The target is a DUF411 domain-containing protein from Pseudomonadota.

Target sequence: MNLAHRLLPTLALLLPLGLAACVQEPATDTAAAPEAVAAPAPSIQAASALPRLIVHKTPWCGCCTAWAEQAEAAGFAVELRDAEDLNPIKHALGVPASQASCHTAEVEGYFVEGHVPFEDIKRLLAERPAARGIAVPGMPLGSPGMEAGVRHSYNVNLVAEDGSISEYAHHPGDAH

Starting minibinder sequence: DRRRDDRLLRRMQDLFRRLFARGFDDDGARAFKRELREEFSGPERDEFFRRNRDLFRRYFPFLL

A model of the two together, with the target as the first chain:
């Protein structure tokens, strides 16, 4: 294999000098476990944390808070920002009115509108489409932060740069 | 009745969708509370709200 190319020209000129060198303390000072002991600074970075997720919500929105808590449990670095009026934030982020929900989040240049499942956010961040963001309009029962005894079907929608809307994911509800 | 509760929950979700599409602020919340009471008037509404009071307290305390 390639390792067989370890042909080292080990042939050095041998000058066998005085055997009179005393080897009195060969193991005491020369060894010293010096570098190995000082090397292991295990400052492993806080690795693989999901990115910062800014969540804009009204102060009184319980389901928005529940969604944000679940986002933090999923590993996002969550920052909550209360606002009395989300309309300017939705407008600035390019959230279409038809896609609006009770809270608006931002992650890595994308908006995440409403009760989006966290696996769909992770997919968004892995795929990095040319898009404004993803949305779950309204507050579908059974979506994250809207857990109830019933689950309704809903879509996660992708909002393209031009504002056009397509299905990103489908989440089925309970059978009838 | 679970089916009746599910129909009422779906109607409420449709109201939320319409509210958010119009824009959601303090005036919108007050108008929504009025619209919800008007849309769900009647004896079945009172039983629905009673059976689901914990859901409303948890997620929609402004309706109480």
């Amino acid at each position: 294999m390639n390792l067989a190319h370890r042909l080292l020209p080990t042939l050095a000129l041998l000058l066998p000098l005085g055997l009179a060198a005393c080897v009195q303390e060969p193991a005491t000072d020369t060894a010293a476990a010096p570098e190995a002991v000082a090397a292991p600074a295990p400052s492993i970075q806080a690795a693989s944390a999901l990115p910062r997720l800014i969540v804009h919500k009204t102060p009184w929105c319980g389901c928005c808070t529940a969604w944000a808590e679940q986002a933090e449990a999923a590993g996002f670095a969550v920052e909550l920002r209360d606002a009395e009026d989300l309309n300017p934030i939705k407008h600035a982020l390019g959230v279409p009115a038809s896609q609006a929900s009770c809270h608006t989040a931002e992650v890595e240049g994308y908006f995440v509108e409403g009760h989006v499942p966290f696996e769909d956010i992770k997919r968004l961040l892995a795929e990095r489409p040319a898009a404004r963001g993803i949305a779950v309009p309204g507050m579908p029962l059974g979506s994250p932060g809207m857990e109830a005894g019933v689950r309704h079907s809903y879509n996660v929608n992708l909002v393209a740069e031009d504002g056009s809307i397509s299905e990103y994911a489908h989440h089925p509800g309970d059978a009838h | 009745d679970r089916r009746r509760d599910d129909r009422l929950l779906r109607r409420m979700q449709d109201l939320f969708r319409r509210l958010f599409a119009r824009g959601f602020d303090d005036d919108g919340a007050r108008a929504f509370k009025r619209e919800l009471r008007e849309e769900f008037s009647g004896p079945e509404r009172d039983e629905f709200f009673r059976r689901n009071r914990d859901l409303f307290r948890r997620y929609f305390p402004f309706l109480l």

Every structure and change in binding described here is a computed prediction, not a measurement.

Problem: In the starting binder, G23 and R58 graze target N87 and G62 respectively, F24 rests on target W60, and Y59 lies against target C63, G145 and M146. What does G23->Q + F24->Y + R58->H + Y59->L do?

Solution: It is predicted to diminish binding, so the starting design remains the parent, the best design so far. The mutant has no reliable pose, and no single substitution can be blamed.

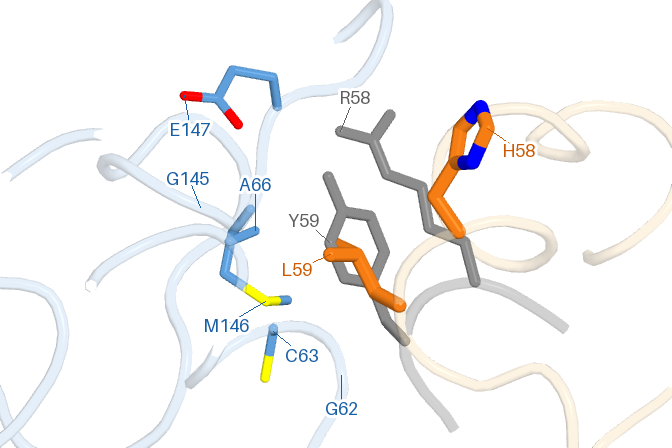
Y59->L and R58->H near target G62, C63 and M146, with old side chains gray, new ones orange and target residues blue. These views use one predicted model apiece and draw its polar contacts as dashes; a bond that most other predictions lack is treated as absent in the text.

Problem: Binder G23 sits in a loop, just brushing target N87. How does G23->L fare?

Solution: Predicted affinity decreases, and the binder's placement becomes uncertain. Glycine allows backbone angles that other residues resist, which this loop may need.

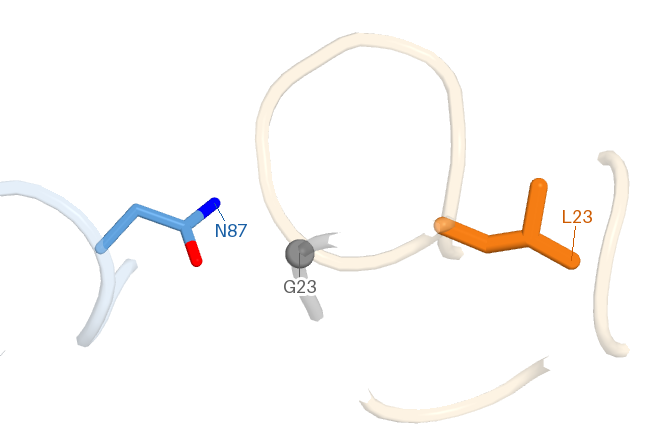
G23->L beside target N87, overlaid on the parent's pose.

Problem: A21, on the binder's first helix, lightly touches target A97 and A100. What follows from A21->Q?

Solution: It is predicted to be harmless but no better, and is not kept. Q21 reaches target S98 and binder D26 gains a hydrogen bond to target W60, so added contacts need not bring a gain.

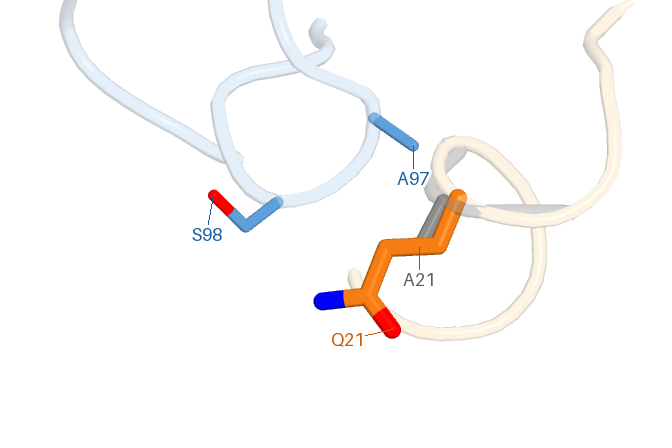
A21->Q with target A97 and S98.

Problem: Y59, on the binder's third helix, contacts target C63, G145 and M146. What happens with Y59->L alone?

Solution: The modelled interaction gets stronger, and this mutant becomes the parent. L59 retains only target M146, whose flexible, nonpolar side chain may fit well against leucine. The first mutant also carried this substitution, but its companions masked the benefit.

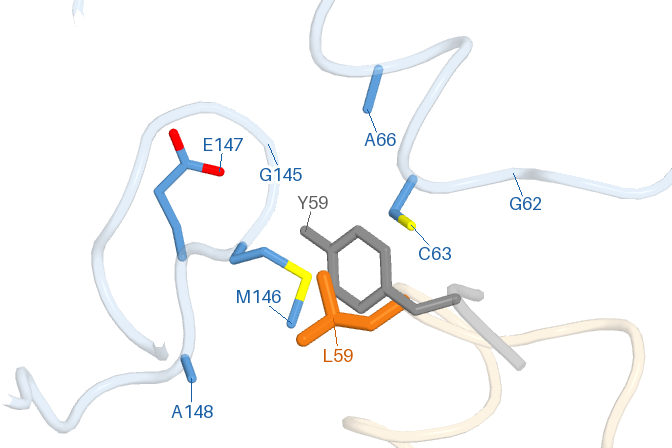
Y59->L among target C63, G145 and M146.

Problem: Binder F20 covers target A100, S101, C102, G138 and M139. Binder F24 meets target T58 and W60, A29 also meets W60, and L59 meets target M146. What does F20->N + F24->M + A29->L + L59->F do?

Solution: The mutant is far less likely to bind, by the model, and has no dependable pose. Trading F20's broad ring for a small polar amide is a plausible cause, though it is not isolated here.

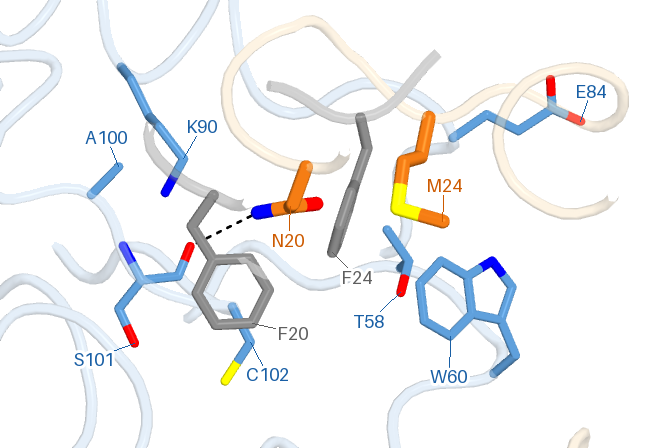
F20->N and F24->M near target T58, W60 and A100 to C102.

Problem: R10, on the binder's first helix, lies against target H152. What comes of R10->T?

Solution: It is predicted to be harmful. T10 hardly reaches H152, and a new contact between binder Q13 and target P140 does not compensate. Threonine is probably too short to replace arginine against the histidine ring.

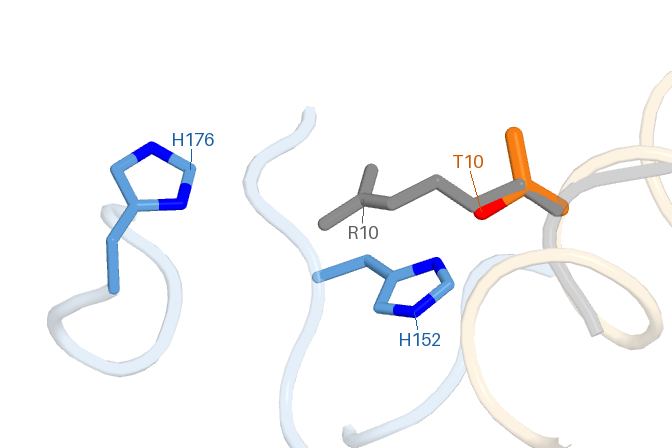
R10->T with target H152 and H176.

Problem: Neighbouring binder L9 nestles against target L141. How does L9->V turn out?

Solution: Predicted affinity decreases sharply, and no trustworthy pose emerges. Valine is also nonpolar, but it is shorter and branches next to the backbone, so it may both miss L141 and unsettle the helix.

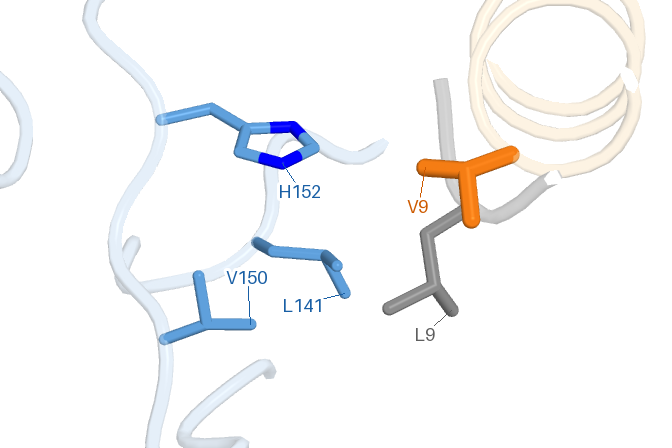
L9->V near target L141, V150 and H152, overlaid on the parent's pose.

Problem: Along the binder's first helix, D6 hydrogen-bonds to target H152, F16 presses on target M139, R17 skims target P137 and G138, and A21 skims target A97 and A100. What about D6->A + F16->L + R17->V + A21->F?

Solution: The modelled interaction gets much weaker, and the binder cannot be placed reliably. Alanine cannot make D6's hydrogen bond and F21 might crowd the target, but the individual effects cannot be separated.

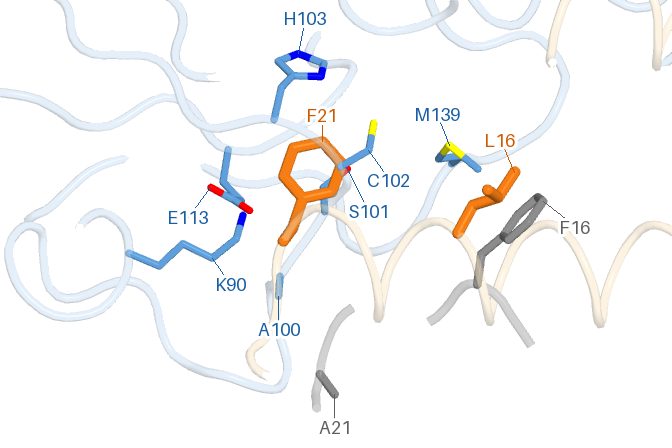
A21->F and F16->L near target A100, S101 and M139, overlaid on the parent's pose.

Problem: Binder Q13 grazes target P140 and H152, and R17 grazes target P137 and G138. Binder F20 covers the target patch around S101 and M139, while F62 leans on target W60. What does Q13->T + R17->Y + F20->L + F62->M do?

Solution: It is predicted to diminish binding. Losing the rings at 20 and 62 may cost packing, but without a credible pose this remains a guess.

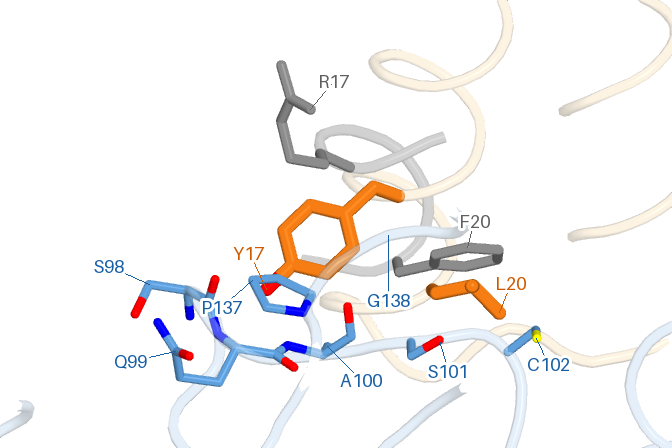
F20->L and R17->Y near target S101, P137 and G138, overlaid on the parent's pose.

Problem: Q13, on the binder's first helix, makes only glancing contact with target P140 and H152. What follows from Q13->E?

Solution: Predicted affinity increases, and E13 is carried forward. It lies against target P140, L141 and H152, and hydrogen-bonds to H152 and the L141 backbone. Glutamate matches glutamine's length but accepts hydrogen bonds through both terminal oxygens, which likely suits these donors.

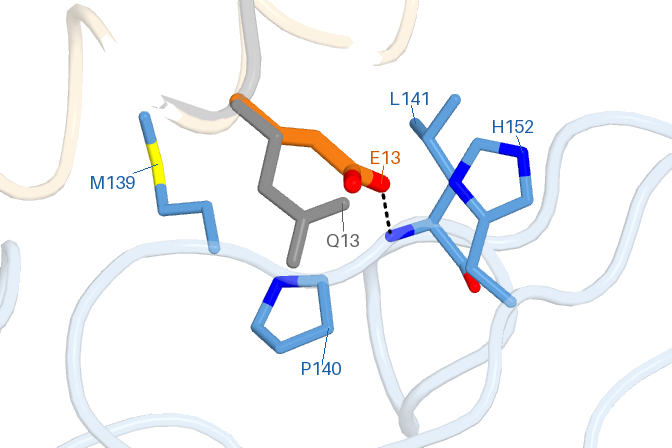
Q13->E with target M139, P140, L141 and H152.

Problem: One helical turn along, binder R17 now rests on target G138. How does R17->M fare?

Solution: It is predicted to be very harmful. M17 rests on target P137 instead, a small change that does not explain so large a loss. Arginine's charge may matter.

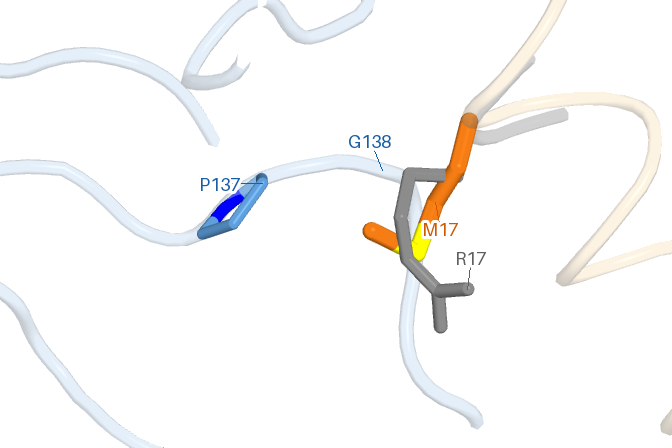
R17->M beside target P137 and G138.

Problem: Binder F16 touches target M139, F20 touches target A100 to C102 and M139, and L59 touches target M146. Binder R45 has no lasting target contact. What does F16->A + F20->L + R45->A + L59->F do?

Solution: Predicted affinity is about unchanged, and the parent stays. A16 nearly loses M139, L20 holds much of the old patch, and F59 spreads over target C63, L141, M146 and E147. Gains in one place may offset losses in another.

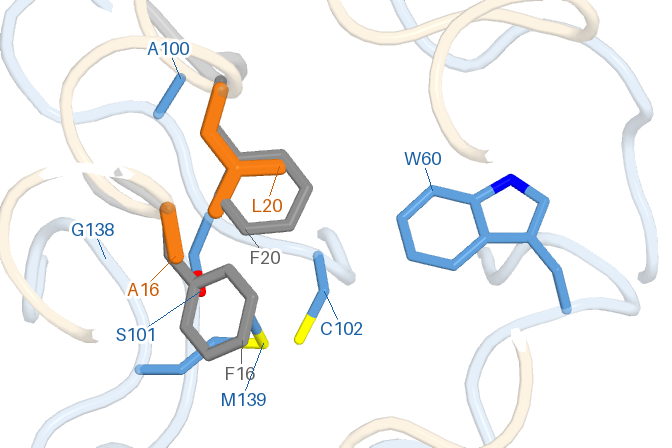
F20->L and F16->A near target A100, S101 and M139.

Problem: Binder E13 hydrogen-bonds to target L141 and H152. Binder A21 brushes target A97 and A100, while second-helix D26 and A29 brush target E84 and W60 respectively. What comes of E13->Q + A21->Q + D26->E + A29->M?

Solution: The set is predicted to be harmless, but is not adopted. Q13 hydrogen-bonds to the target's M139 backbone, Q21 meets target S98, and E26 and M29 make no persistent contact. Since glutamate beat glutamine in isolation, the other substitutions may compensate.

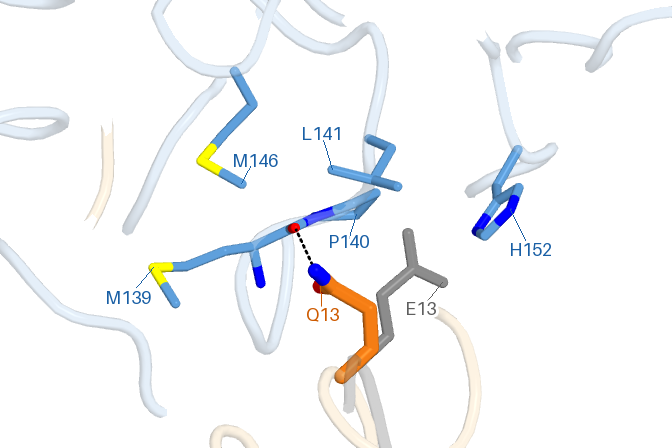
E13->Q with target M139, L141 and H152.

Problem: Binder A21 skims target A97 and A100, and loop residue F60 lies on target M139. Binder K33 and E35, on the second helix, have no regular target partner. What about A21->R + K33->H + E35->D + F60->Y?

Solution: It is predicted to boost binding and becomes the parent. R21 settles against target A97 and Y60 spans target M139 and M146, while H33 and D35 stay off the interface. The added packing is a likely reason, though no substitution can take sole credit.

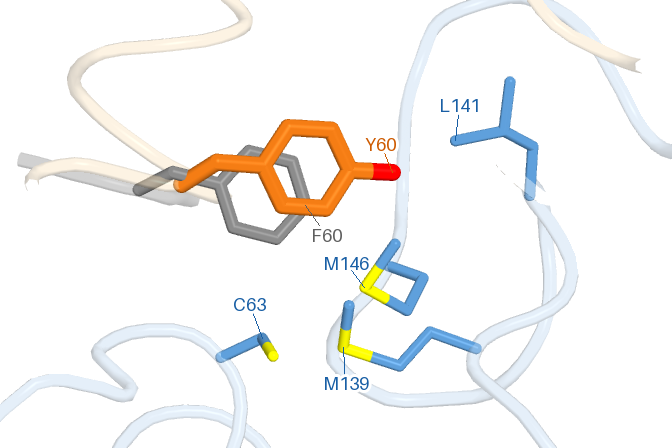
F60->Y among target C63, M139, L141 and M146.

Problem: F20, on the binder's first helix, covers target A100, S101, C102, G138 and M139. What happens with F20->I?

Solution: The mutant is much less likely to bind, by the model. I20 loses C102 and the pose shifts. Binder E13, R21 and L55 leave target P140, A97 and A148 respectively, while binder L9 finds target V150 and binder F16 and L55 find target M146. Leucine was tolerated in one combination, so isoleucine's branching near the backbone may matter alongside the missing ring.

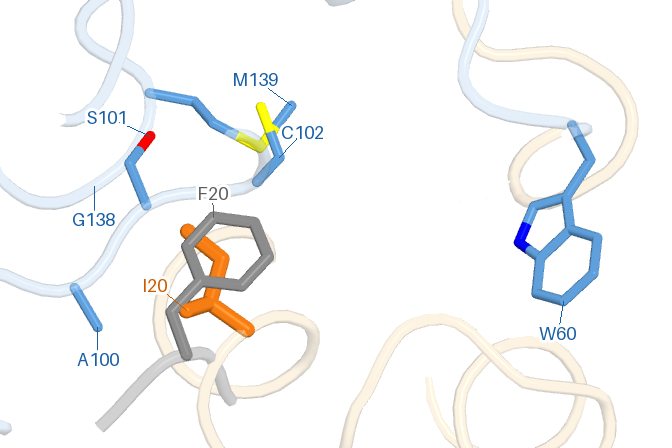
F20->I near target A100 to C102, G138 and M139.

Problem: Binder R10 lies on target H152, and E13 hydrogen-bonds to target L141 and H152. Binder F20 covers its usual patch, and R21 meets target A97. What does R10->N + E13->D + F20->M + R21->V do?

Solution: Predicted affinity decreases greatly. N10 hydrogen-bonds to H152 and D13 keeps E13's hydrogen bonds, but D13 loses packing against target P140 and L141, M20 loses target A100, and V21 disengages. The binder shifts, its D6 losing the bond to H152 as its R2 reaches target H176 and its L9 reaches target V150 and H152. Shorter side chains may bond at the expense of the wider fit.

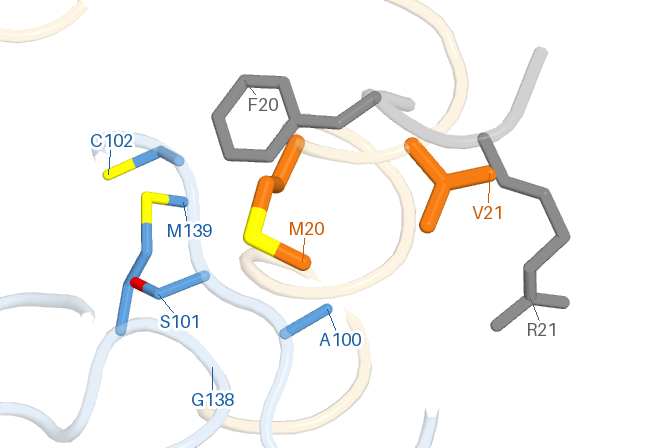
F20->M and R21->V near target A100, C102 and M139, with the parent overlaid on the new pose.

Problem: Binder E13 bonds to target L141 and H152, and F20 sits on the target patch around C102. Binder R58 hydrogen-bonds to the target's E147 backbone, and L59 touches target M146. How does E13->F + F20->W + R58->L + L59->M fare?

Solution: The modelled interaction gets far weaker, with no reliable pose. Neither phenylalanine nor leucine can make the old side-chain hydrogen bonds, and W20 may be too bulky; any of these could contribute.

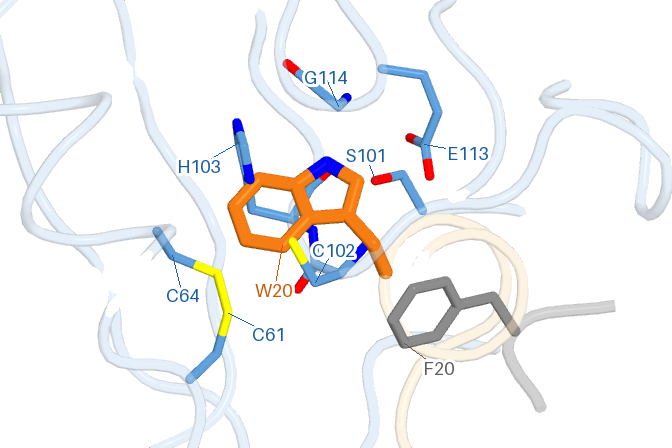
F20->W near target S101, C102 and H103, overlaid on the parent's pose.

Problem: Binder loop residue F24 contacts target T58, W60, L86 and C102, whereas binder L19, R45 and F56 have no sustained target contact. What follows from L19->F + F24->Q + R45->G + F56->L?

Solution: The set is predicted to be helpful and is kept. Q24 only grazes target W60, K90 and S101, and the other new residues stay off the interface. However, binder R21 gains target S98, and the binder's G23 backbone hydrogen-bonds to target N87. The loop may sit better, though which substitution is responsible is unknown.

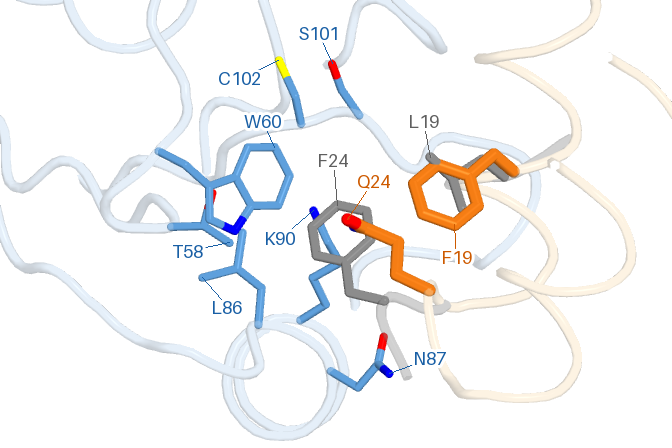
F24->Q and L19->F near target W60, N87, K90 and S101.

This last mutant is the best design overall, predicted to bind far better than the start and modelled with a confident interface. It carries Q13->E + L19->F + A21->R + F24->Q + K33->H + E35->D + R45->G + F56->L + Y59->L + F60->Y.

Final sequence: DRRRDDRLLRRMEDLFRRFFRRGQDDDGARAFHRDLREEFSGPEGDEFFRRNRDLLRRLYPFLL

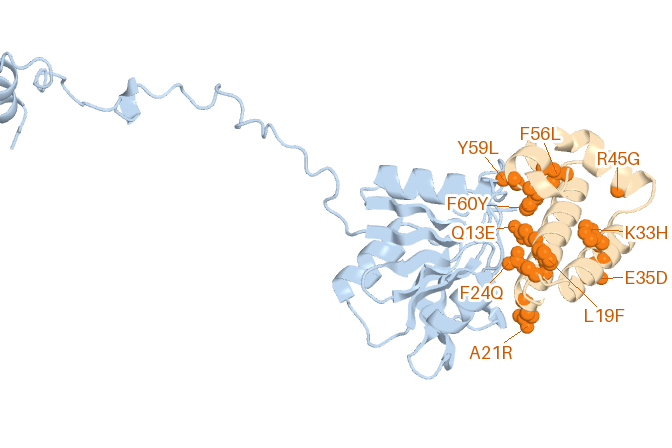
The final complex, with the target pale blue, the binder pale orange and side chains that differ from the start as orange spheres.

The predictions favor a binder whose first helix carries most of the interface. Near target L141 and H152, they favor a hydrogen-bonding aspartate at binder position 6, leucine at 9, a long arginine at 10 and glutamate at 13, although D6 is never tested alone. Further along, binder F16 rests on target M139, R17 lies over target P137 and G138, and the flat ring of F20 bridges target A100 to C102, G138 and M139.

Beyond this core, the predictions favor glycine at binder position 23 and leucine over tyrosine at 59, against target M146. Binder L55, R58 and F62 add contacts with target A148, E147 and W60 respectively. Binder R21, Q24 and Y60 are supported only as members of helpful combinations.

The substitutions to avoid are short or beta-branched replacements at binder positions 9, 10 and 20, methionine at 17 and leucine at 23. Even a swap that looks conservative, such as L9->V, can greatly diminish predicted binding.